Mutating an antibody against a phage protein

The antibody covers a patch of its target, a phage protein, made of one face of a helix, several strands and adjoining loops. This surface mixes hydrophobic side chains with charged and polar ones.

Target sequence: MLTTVYLILSICNGHSCDFKGLEEFTGSKENAIQVCQIARQDYPASDDIQCYFKTEDSDGVYFDSVDGQYEIIIDKD

Starting antibody variable domains: VH: EVQLVQSGAEVKKPGESLKISCKGSGYTFTNGIIGWVRQMPGKGLEWMGIIMIVVDDIRYSPSFQGQVTISADKSITTAYLQWSSLKASDTAMYYCARDRIGGRVDGLDLWGQGTLVTVSS VL: DIVMTQTPLSSPVTLGQPASISCRSSQSLVDELGYIALSWLQQRPGQPPRLLIYEVSNRVSGVPDRFSGSGAGTDFTLKISRVEAEDVGVYYCMQRTKYPYTFGGGTKVEIK

In silico complex, binder last:
Amino acid sequence: MLTTVYLILSICNGHSCDFKGLEEFTGSKENAIQVCQIARQDYPASDDIQCYFKTEDSDGVYFDSVDGQYEIIIDKD
Amino acid sequence: EVQLVQSGAEVKKPGESLKISCKGSGYTFTNGIIGWVRQMPGKGLEWMGIIMIVVDDIRYSPSFQGQVTISADKSITTAYLQWSSLKASDTAMYYCARDRIGGRVDGLDLWGQGTLVTVSS
Amino acid sequence: DIVMTQTPLSSPVTLGQPASISCRSSQSLVDELGYIALSWLQQRPGQPPRLLIYEVSNRVSGVPDRFSGSGAGTDFTLKISRVEAEDVGVYYCMQRTKYPYTFGGGTKVEIK
């Protein structure tokens, strides 16, 4: 199944994180894993780059990592 | 050593086809994104579209959707921009530019030398 | 499409004096994550474009520190603190925050 995938860098200090969108592309989960591995080659080991699927409803924008371990929630309020 | 080398200038007539090339060297081509930019004579820059090589994801600007074809051949580290039927209004300089997947530098950090396409009767 | 409006269209500058170039977007360039994909390109006469500044204010390696970028929301500025002869050319802002990506119309910097 092909969908829009977002490469997102997170930099956390404790539980407080800043996020930076690096790329977006159309691909499968397998494509996302491949692209994220390439992207990590350019960053220090301490940086966290993950690939996300985006969904959106009236309450917010949701980024769920392709490995299922992380979620970024942006409230629209 | 890291470079994008474009094919030479073209002089064509309306209705002819054309395929111009952009060859990458000095880096892992398949890990990159190649974008195409048009510059009409005396005018500014226009984004035409991009290809993310590793997953063959192609995105066109709406203004160029259906007007050109973007493609790549990984085996010879080359991206292409192609017209099936040229118009006089296609006369322009065409640049390819590289973006790296996930790179810290935001977009188009390496540019080809340009390919001048002249379409006239 | 996000329209990028540059002013001035032409900036003749005495050698060694500052230049300031404005870029305004038709809508906010801040995405859902707070990211702003605003870049500045330089095109010297007869040359391909060259990336100078990315993410509003970050200089690409090898770009002189007389170039600085700033701005937020919809208003962005490129400054050259002391214009040198090699700075002659056309400068473009470019946004990648929202598809399709778009360029400003360009600002020509020249020595008077």
């Amino acid at each position: 199944m092909l969908t829009t995938v977002y490469l997102i860098l997170s930099i956390c200090n404790g539980h407080s994180c800043d996020f930076k969108g690096l790329e977006e592309f159309t691909g499968s989960k397998e494509n996302a894993i491949q692209v994220c591995q390439i992207a990590r080659q350019d960053y220090p080991a301490s940086d966290d780059i993950q690939c996300y699927f985006k969904t959106e409803d009236s309450d917010g924008v949701y980024f769920d990592s392709v490995d299922g371990q992380y979620e970024i929630i942006i409230d629209k309020d | 050593e890291v470079q994008l080398v474009q094919s030479g200038a073209e002089v064509k007539k309306p209705g002819e086809s054309l395929k111009i090339s952009c060859k990458g060297s000095g880096y892992t081509f398949t890990n990159g994104i190649i974008g195409w930019v048009r510059q009409m004579p005396g005018k500014g820059l226009e984004w035409m579209g991009i290809i993310m090589i590793v997953v063959d994801d192609i995105r066109y600007s709406p203004s160029f959707q259906g007007q050109v074809t973007i493609s790549a051949d990984k085996s010879i580290t080359t991206a292409y921009l192609q017209w099936s039927s040229l118009k006089a209004s296609d006369t322009a300089m065409y640049y390819c530019a590289r973006d790296r997947i996930g790179g810290r530098v935001d977009g188009l950090d390496l540019w080809g030398q340009g390919t001048l396409v002249t379409v006239s009767s | 499409d996000i329209v990028m409006t540059q002013t001035p269209l032409s900036s003749p500058v005495t050698l060694g004096q500052p230049a300031s170039i404005s870029c305004r977007s038709s809508q906010s360039l801040v995405d859902e994550l707070g990211y702003i994909a605003l870049s500045w390109l330089q095109q010297r006469p007869g040359q391909p474009p060259r990336l100078l500044i990315y993410e509003v204010s970050n200089r690409v390696s090898g770009v002189p520190d007389r170039f600085s970028g700033s701005g937020a929301g919809t208003d962005f500025t490129l400054k050259i603190s002391r214009v040198e002869a090699e700075d002659v050319g056309v400068y473009y802002c470019m946004q990648r925050t929202k598809y399709p990506y778009t360029f400003g119309g360009g600002t020509k910097v020249e020595i008077k």

Residues are numbered sequentially along each chain, not by an antibody numbering scheme. Every structure and outcome here is computed rather than measured, with each effect judged by comparing predicted interfaces. Each round makes one mutation in the current lead, the best design up to that point.

Round 1. Q: What does phenylalanine in place of heavy-chain Gly102 do? A: It is predicted to boost binding. Glycine, in CDR-H3, offers only a backbone hydrogen bond to target Tyr43. Phenylalanine nestles among target Leu7, Leu9, Gly21, Leu22, Glu23 and Ala39, and its backbone bonds to Glu23 instead. The ring probably fills a largely hydrophobic hollow between strands and helix that glycine leaves empty. This design becomes the current lead.

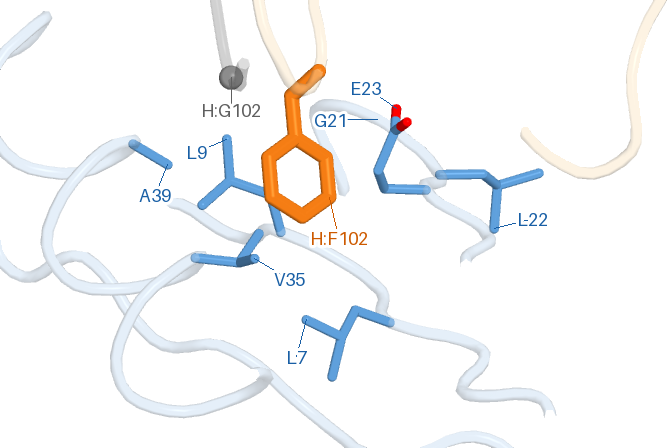
Phenylalanine (orange) in place of heavy-chain Gly102 (gray), with target residues including Leu7, Leu9, Glu23 and Ala39 (blue). Here and below, any dashes link polar atoms that lie close in one sampled model; only those that persist from model to model count as bonds in the text.

Round 2. Q: How does asparagine in place of heavy-chain Ile101 fare? A: Predicted affinity decreases sharply. The CDR-H3 isoleucine rests against target Glu23 and Ile38, whereas asparagine finds no lasting partner. The antibody also shifts on the target, rearranging its CDR-H2 contacts. A hydrophobic side chain here may brace the loop in a way that a polar amide cannot. Isoleucine stays.

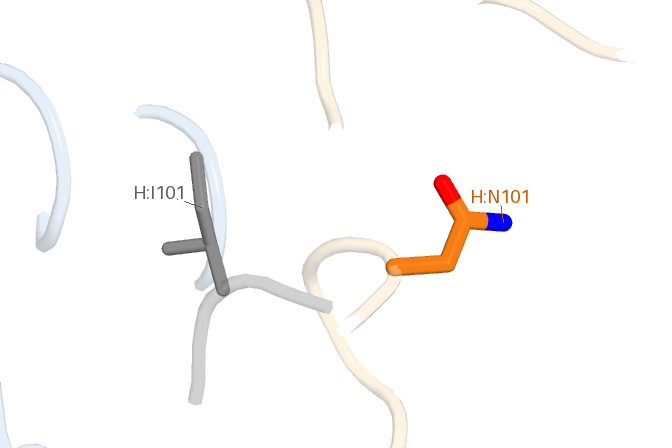
Asparagine in place of heavy-chain Ile101, with the earlier binder laid onto the new pose and no target residue near enough to draw.

Round 3. Q: What follows from tyrosine in place of heavy-chain Phe102? A: The mutation is predicted to diminish binding greatly. Phenylalanine sits against target Leu7, Leu9 and Ala39, but with tyrosine the antibody cannot be placed reliably, so its contacts are unknown. The added hydroxyl may be too polar or take up too much room. The current lead stands.

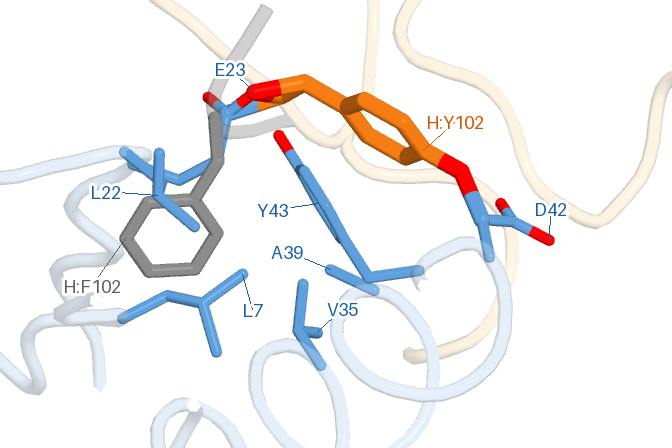
Tyrosine in place of heavy-chain Phe102, with target Leu7, Glu23, Ala39 and Tyr43.

Round 4. Q: What about tryptophan in place of heavy-chain Phe102? A: There is a large decrease in predicted affinity. Phenylalanine's defined seat among the target leucines gives way to an uncertain binding arrangement. Tryptophan is largely hydrophobic too, so the bulk of its double ring is a plausible cause. Phenylalanine is kept.

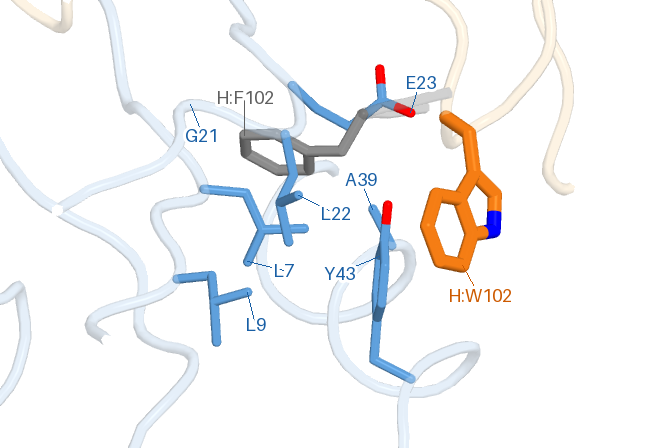
Tryptophan in place of heavy-chain Phe102, with target Leu7, Leu9, Ala39 and Tyr43.

Round 5. Q: What is the effect of leucine in place of heavy-chain Met52? A: It is predicted to diminish binding severely. This CDR-H2 methionine touches target Glu23 and Phe25, while the leucine variant yields no dependable model of the complex. Perhaps a slender, flexible chain fits where a branched one does not, though there are no new contacts to confirm it. The mutation is dropped.

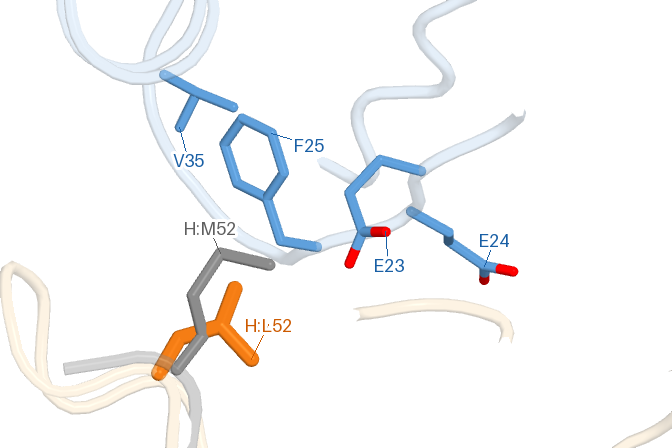
Leucine in place of heavy-chain Met52, laid onto the earlier design's pose, with target Glu23, Glu24, Phe25 and Val35.

Round 6. Q: What happens with phenylalanine in place of heavy-chain Val55? A: Predicted affinity decreases steeply. Valine, also in CDR-H2, lies against target Phe25 and Asn31. With phenylalanine, the antibody's position is unresolved, possibly because the ring crowds a space suited to a small side chain. Valine remains.

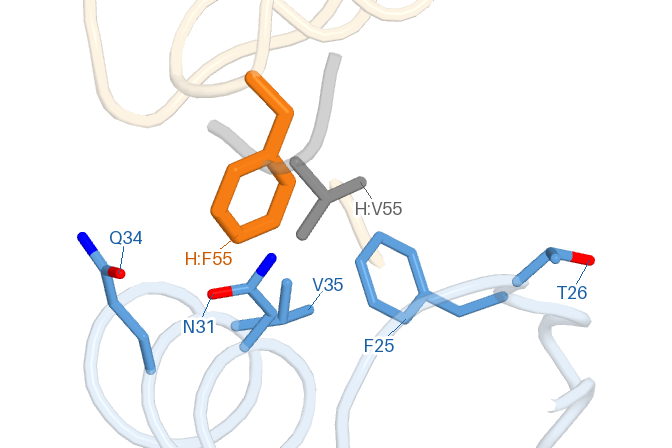
Phenylalanine in place of heavy-chain Val55, with target Phe25, Thr26 and Asn31.

Round 7. Q: How does methionine in place of light-chain Glu32 compare? A: Predicted affinity is essentially unchanged. In the current lead, this CDR-L1 glutamate contacts target Leu22. Methionine keeps that contact and also reaches target Lys54 and Phe63. The contacts do not explain why the wider packing brings no gain, and the mutation is not adopted.

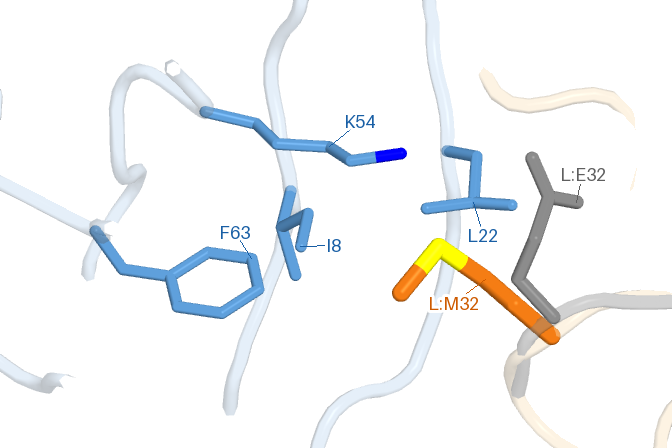
Methionine in place of light-chain Glu32, with target Ile8, Leu22, Lys54 and Phe63.

Round 8. Q: What does arginine in place of heavy-chain Asp99 do? A: It is predicted to boost binding greatly. The CDR-H3 aspartate has no stable target contact in the current lead, and in the starting design it lies near the like charge of target Glu23. Arginine, longer and positive, forms a salt bridge with that glutamate, which likely accounts for the gain. Heavy-chain Phe102 also resettles, trading target Gly21 and Leu22 for Ile8 and Lys20 and adding a backbone hydrogen bond to target Tyr43. The current lead now carries both Arg99 and Phe102.

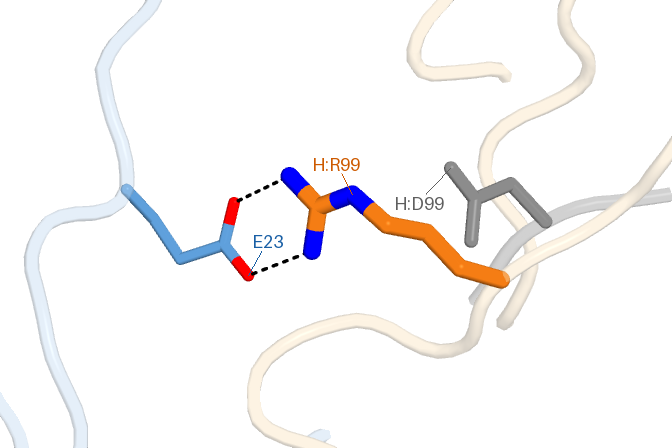
Arginine in place of heavy-chain Asp99, with target Glu23.

Round 9. Q: With that arginine present, what comes of glycine in place of heavy-chain Phe102? A: Predicted affinity decreases. Glycine preserves the backbone bond to target Tyr43 but gives up the one to Glu23, along with all of the ring's packing. The ring therefore appears to contribute even alongside the new salt bridge, and it stays.

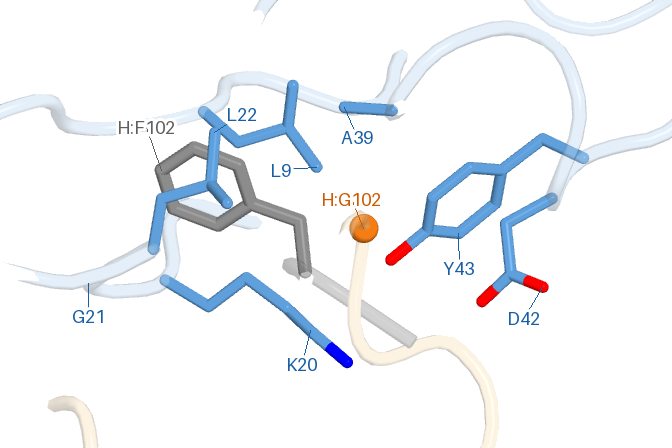
Glycine in place of heavy-chain Phe102, with target Leu9, Lys20, Ala39 and Tyr43.

Round 10. Q: How does tyrosine in place of light-chain Glu55 fare? A: This mutation is predicted to diminish binding. The CDR-L2 glutamate forms a salt bridge with target Lys20, whereas tyrosine only grazes target Gly21. Losing the charge pair is the likeliest cause, although other contacts change too, with heavy-chain Ile101 leaving target Ile38. Glutamate is retained.

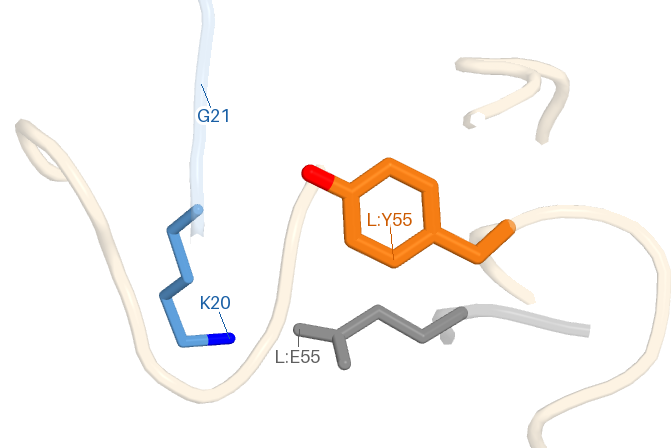
Tyrosine in place of light-chain Glu55, with target Lys20 and Gly21.

Round 11. Q: What about valine in place of light-chain Tyr35? A: Predicted binding holds about level. Both residues lie along target Phe19, Lys20 and Gly21, and in the variant light-chain Tyr99 picks up a contact with target Glu24. A smaller hydrophobic side chain seems sufficient at this CDR-L1 position. The current lead keeps its tyrosine.

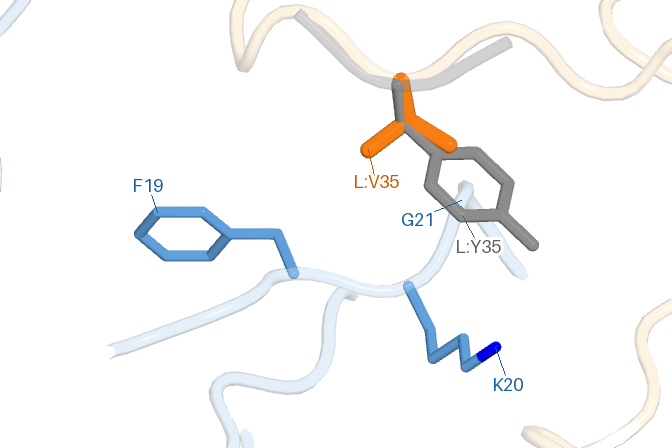
Valine in place of light-chain Tyr35, with target Phe19, Lys20 and Gly21.

Round 12. Q: What follows from aspartate in place of heavy-chain Phe102? A: The result is a decrease in predicted affinity. Aspartate touches target Ala39 and Tyr43 but loses the ring's contacts with Leu7, Ile8, Leu9, Lys20 and Glu23, as well as both backbone hydrogen bonds. A short, negative side chain is probably ill suited to a hydrophobic hollow bordered by a glutamate. The mutation is set aside.

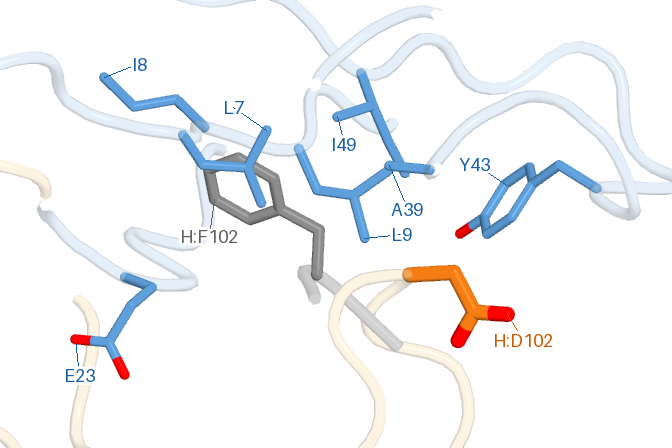
Aspartate in place of heavy-chain Phe102, with target Leu7, Leu9, Glu23, Ala39 and Tyr43.

Round 13. Q: What is the effect of histidine in place of heavy-chain Val54? A: It leaves predicted affinity much the same. Like valine, histidine leans on Gln34 and Ile38 of the target helix, and it adds a hydrogen bond to Gln34. That bond may merely replace one made with water. Valine stays in this CDR-H2 position.

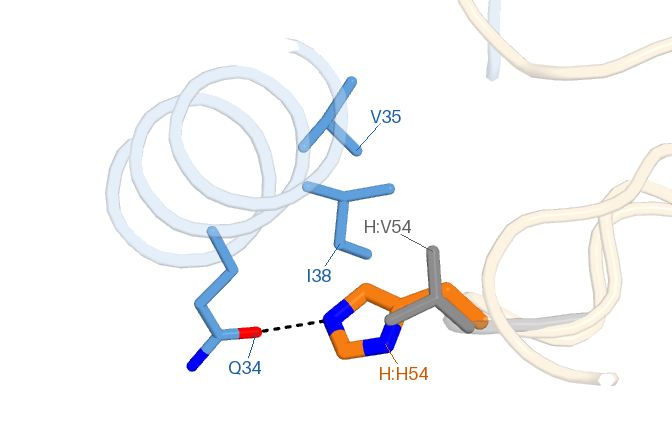
Histidine in place of heavy-chain Val54, with target Gln34, Val35 and Ile38.

Round 14. Q: What happens with isoleucine in place of heavy-chain Phe102? A: It is predicted to diminish binding. Isoleucine retains both backbone hydrogen bonds and the packing against target Leu7, Leu9, Lys20 and Glu23, but misses Ile8 and Ala39. Hydrophobicity alone seems insufficient, and the reach and flat shape of the ring probably matter. The current lead is unchanged.

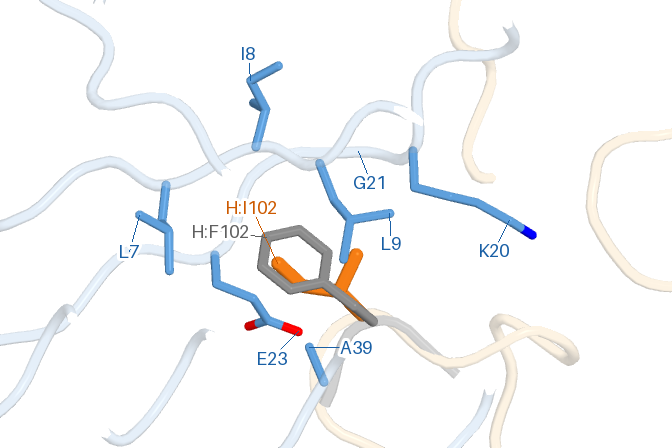
Isoleucine in place of heavy-chain Phe102, with target Leu7, Ile8, Leu9 and Ala39.

Round 15. Q: How does tyrosine in place of heavy-chain Arg100 compare? A: No appreciable change in binding is predicted. The CDR-H3 arginine lies against target Asp42 and forms a salt bridge with it, while tyrosine just brushes target Glu23. The contacts do not show why this bridge is dispensable. Arginine is kept.

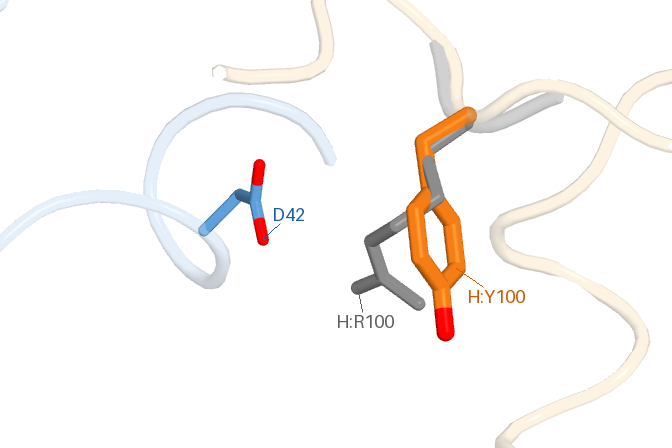
Tyrosine in place of heavy-chain Arg100, with target Asp42.

Round 16. Q: What does aspartate in place of heavy-chain Asn31 do? A: Predicted affinity stays about where it is. The similarly sized aspartate maintains this CDR-H1 position's contact with target Ile38 but loses the hydrogen bond to target Gln41, suggesting that the bond contributes little. The mutation is not carried forward.

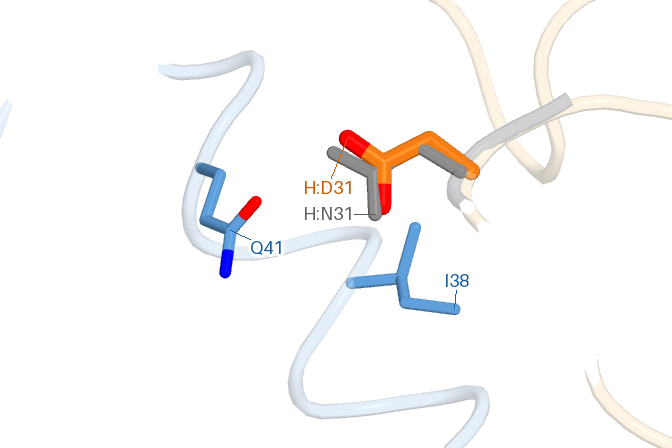
Aspartate in place of heavy-chain Asn31, with target Ile38 and Gln41.

The best design overall is the one from round 8, with arginine in place of heavy-chain Asp99 and phenylalanine in place of heavy-chain Gly102. Its predicted affinity is far higher than that of the starting antibody, and its interface is modelled with confidence.

Final sequences: VH: EVQLVQSGAEVKKPGESLKISCKGSGYTFTNGIIGWVRQMPGKGLEWMGIIMIVVDDIRYSPSFQGQVTISADKSITTAYLQWSSLKASDTAMYYCARRRIFGRVDGLDLWGQGTLVTVSS VL: DIVMTQTPLSSPVTLGQPASISCRSSQSLVDELGYIALSWLQQRPGQPPRLLIYEVSNRVSGVPDRFSGSGAGTDFTLKISRVEAEDVGVYYCMQRTKYPYTFGGGTKVEIK

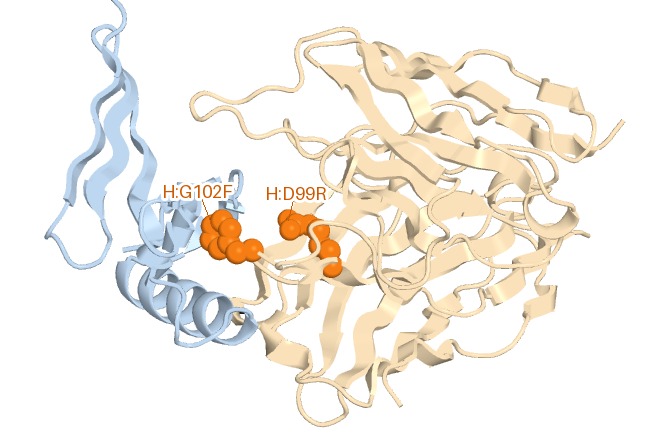
The whole final complex, with the target in pale blue, the binder in pale orange and the side chains of heavy-chain Arg99 and Phe102 as orange spheres.

Against this target, the predictions favor a CDR-H3 that combines a well-fitted hydrophobic anchor with a complementary charge. That means phenylalanine at heavy-chain 102 against target Leu7, Ile8, Leu9 and Ala39, and arginine at heavy-chain 99 opposite target Glu23. In support, they favor hydrophobic heavy-chain Ile101 on target Ile38, flexible heavy-chain Met52 and compact Val55 beside target Phe25, and negative light-chain Glu55 facing target Lys20. Heavy-chain positions 31, 54 and 100 and light-chain positions 32 and 35 appear more forgiving, although each is tested with only one substitute.

The predictions argue against an acid at heavy-chain 99, a polar amide at 101, a branched leucine at 52, a bulky ring at 55, and giving up the light-chain salt bridge to target Lys20. At heavy-chain 102, the smaller, larger, more polar and charged alternatives tried all fall short of phenylalanine, so the hollow appears to call for a plain aromatic ring of just that size.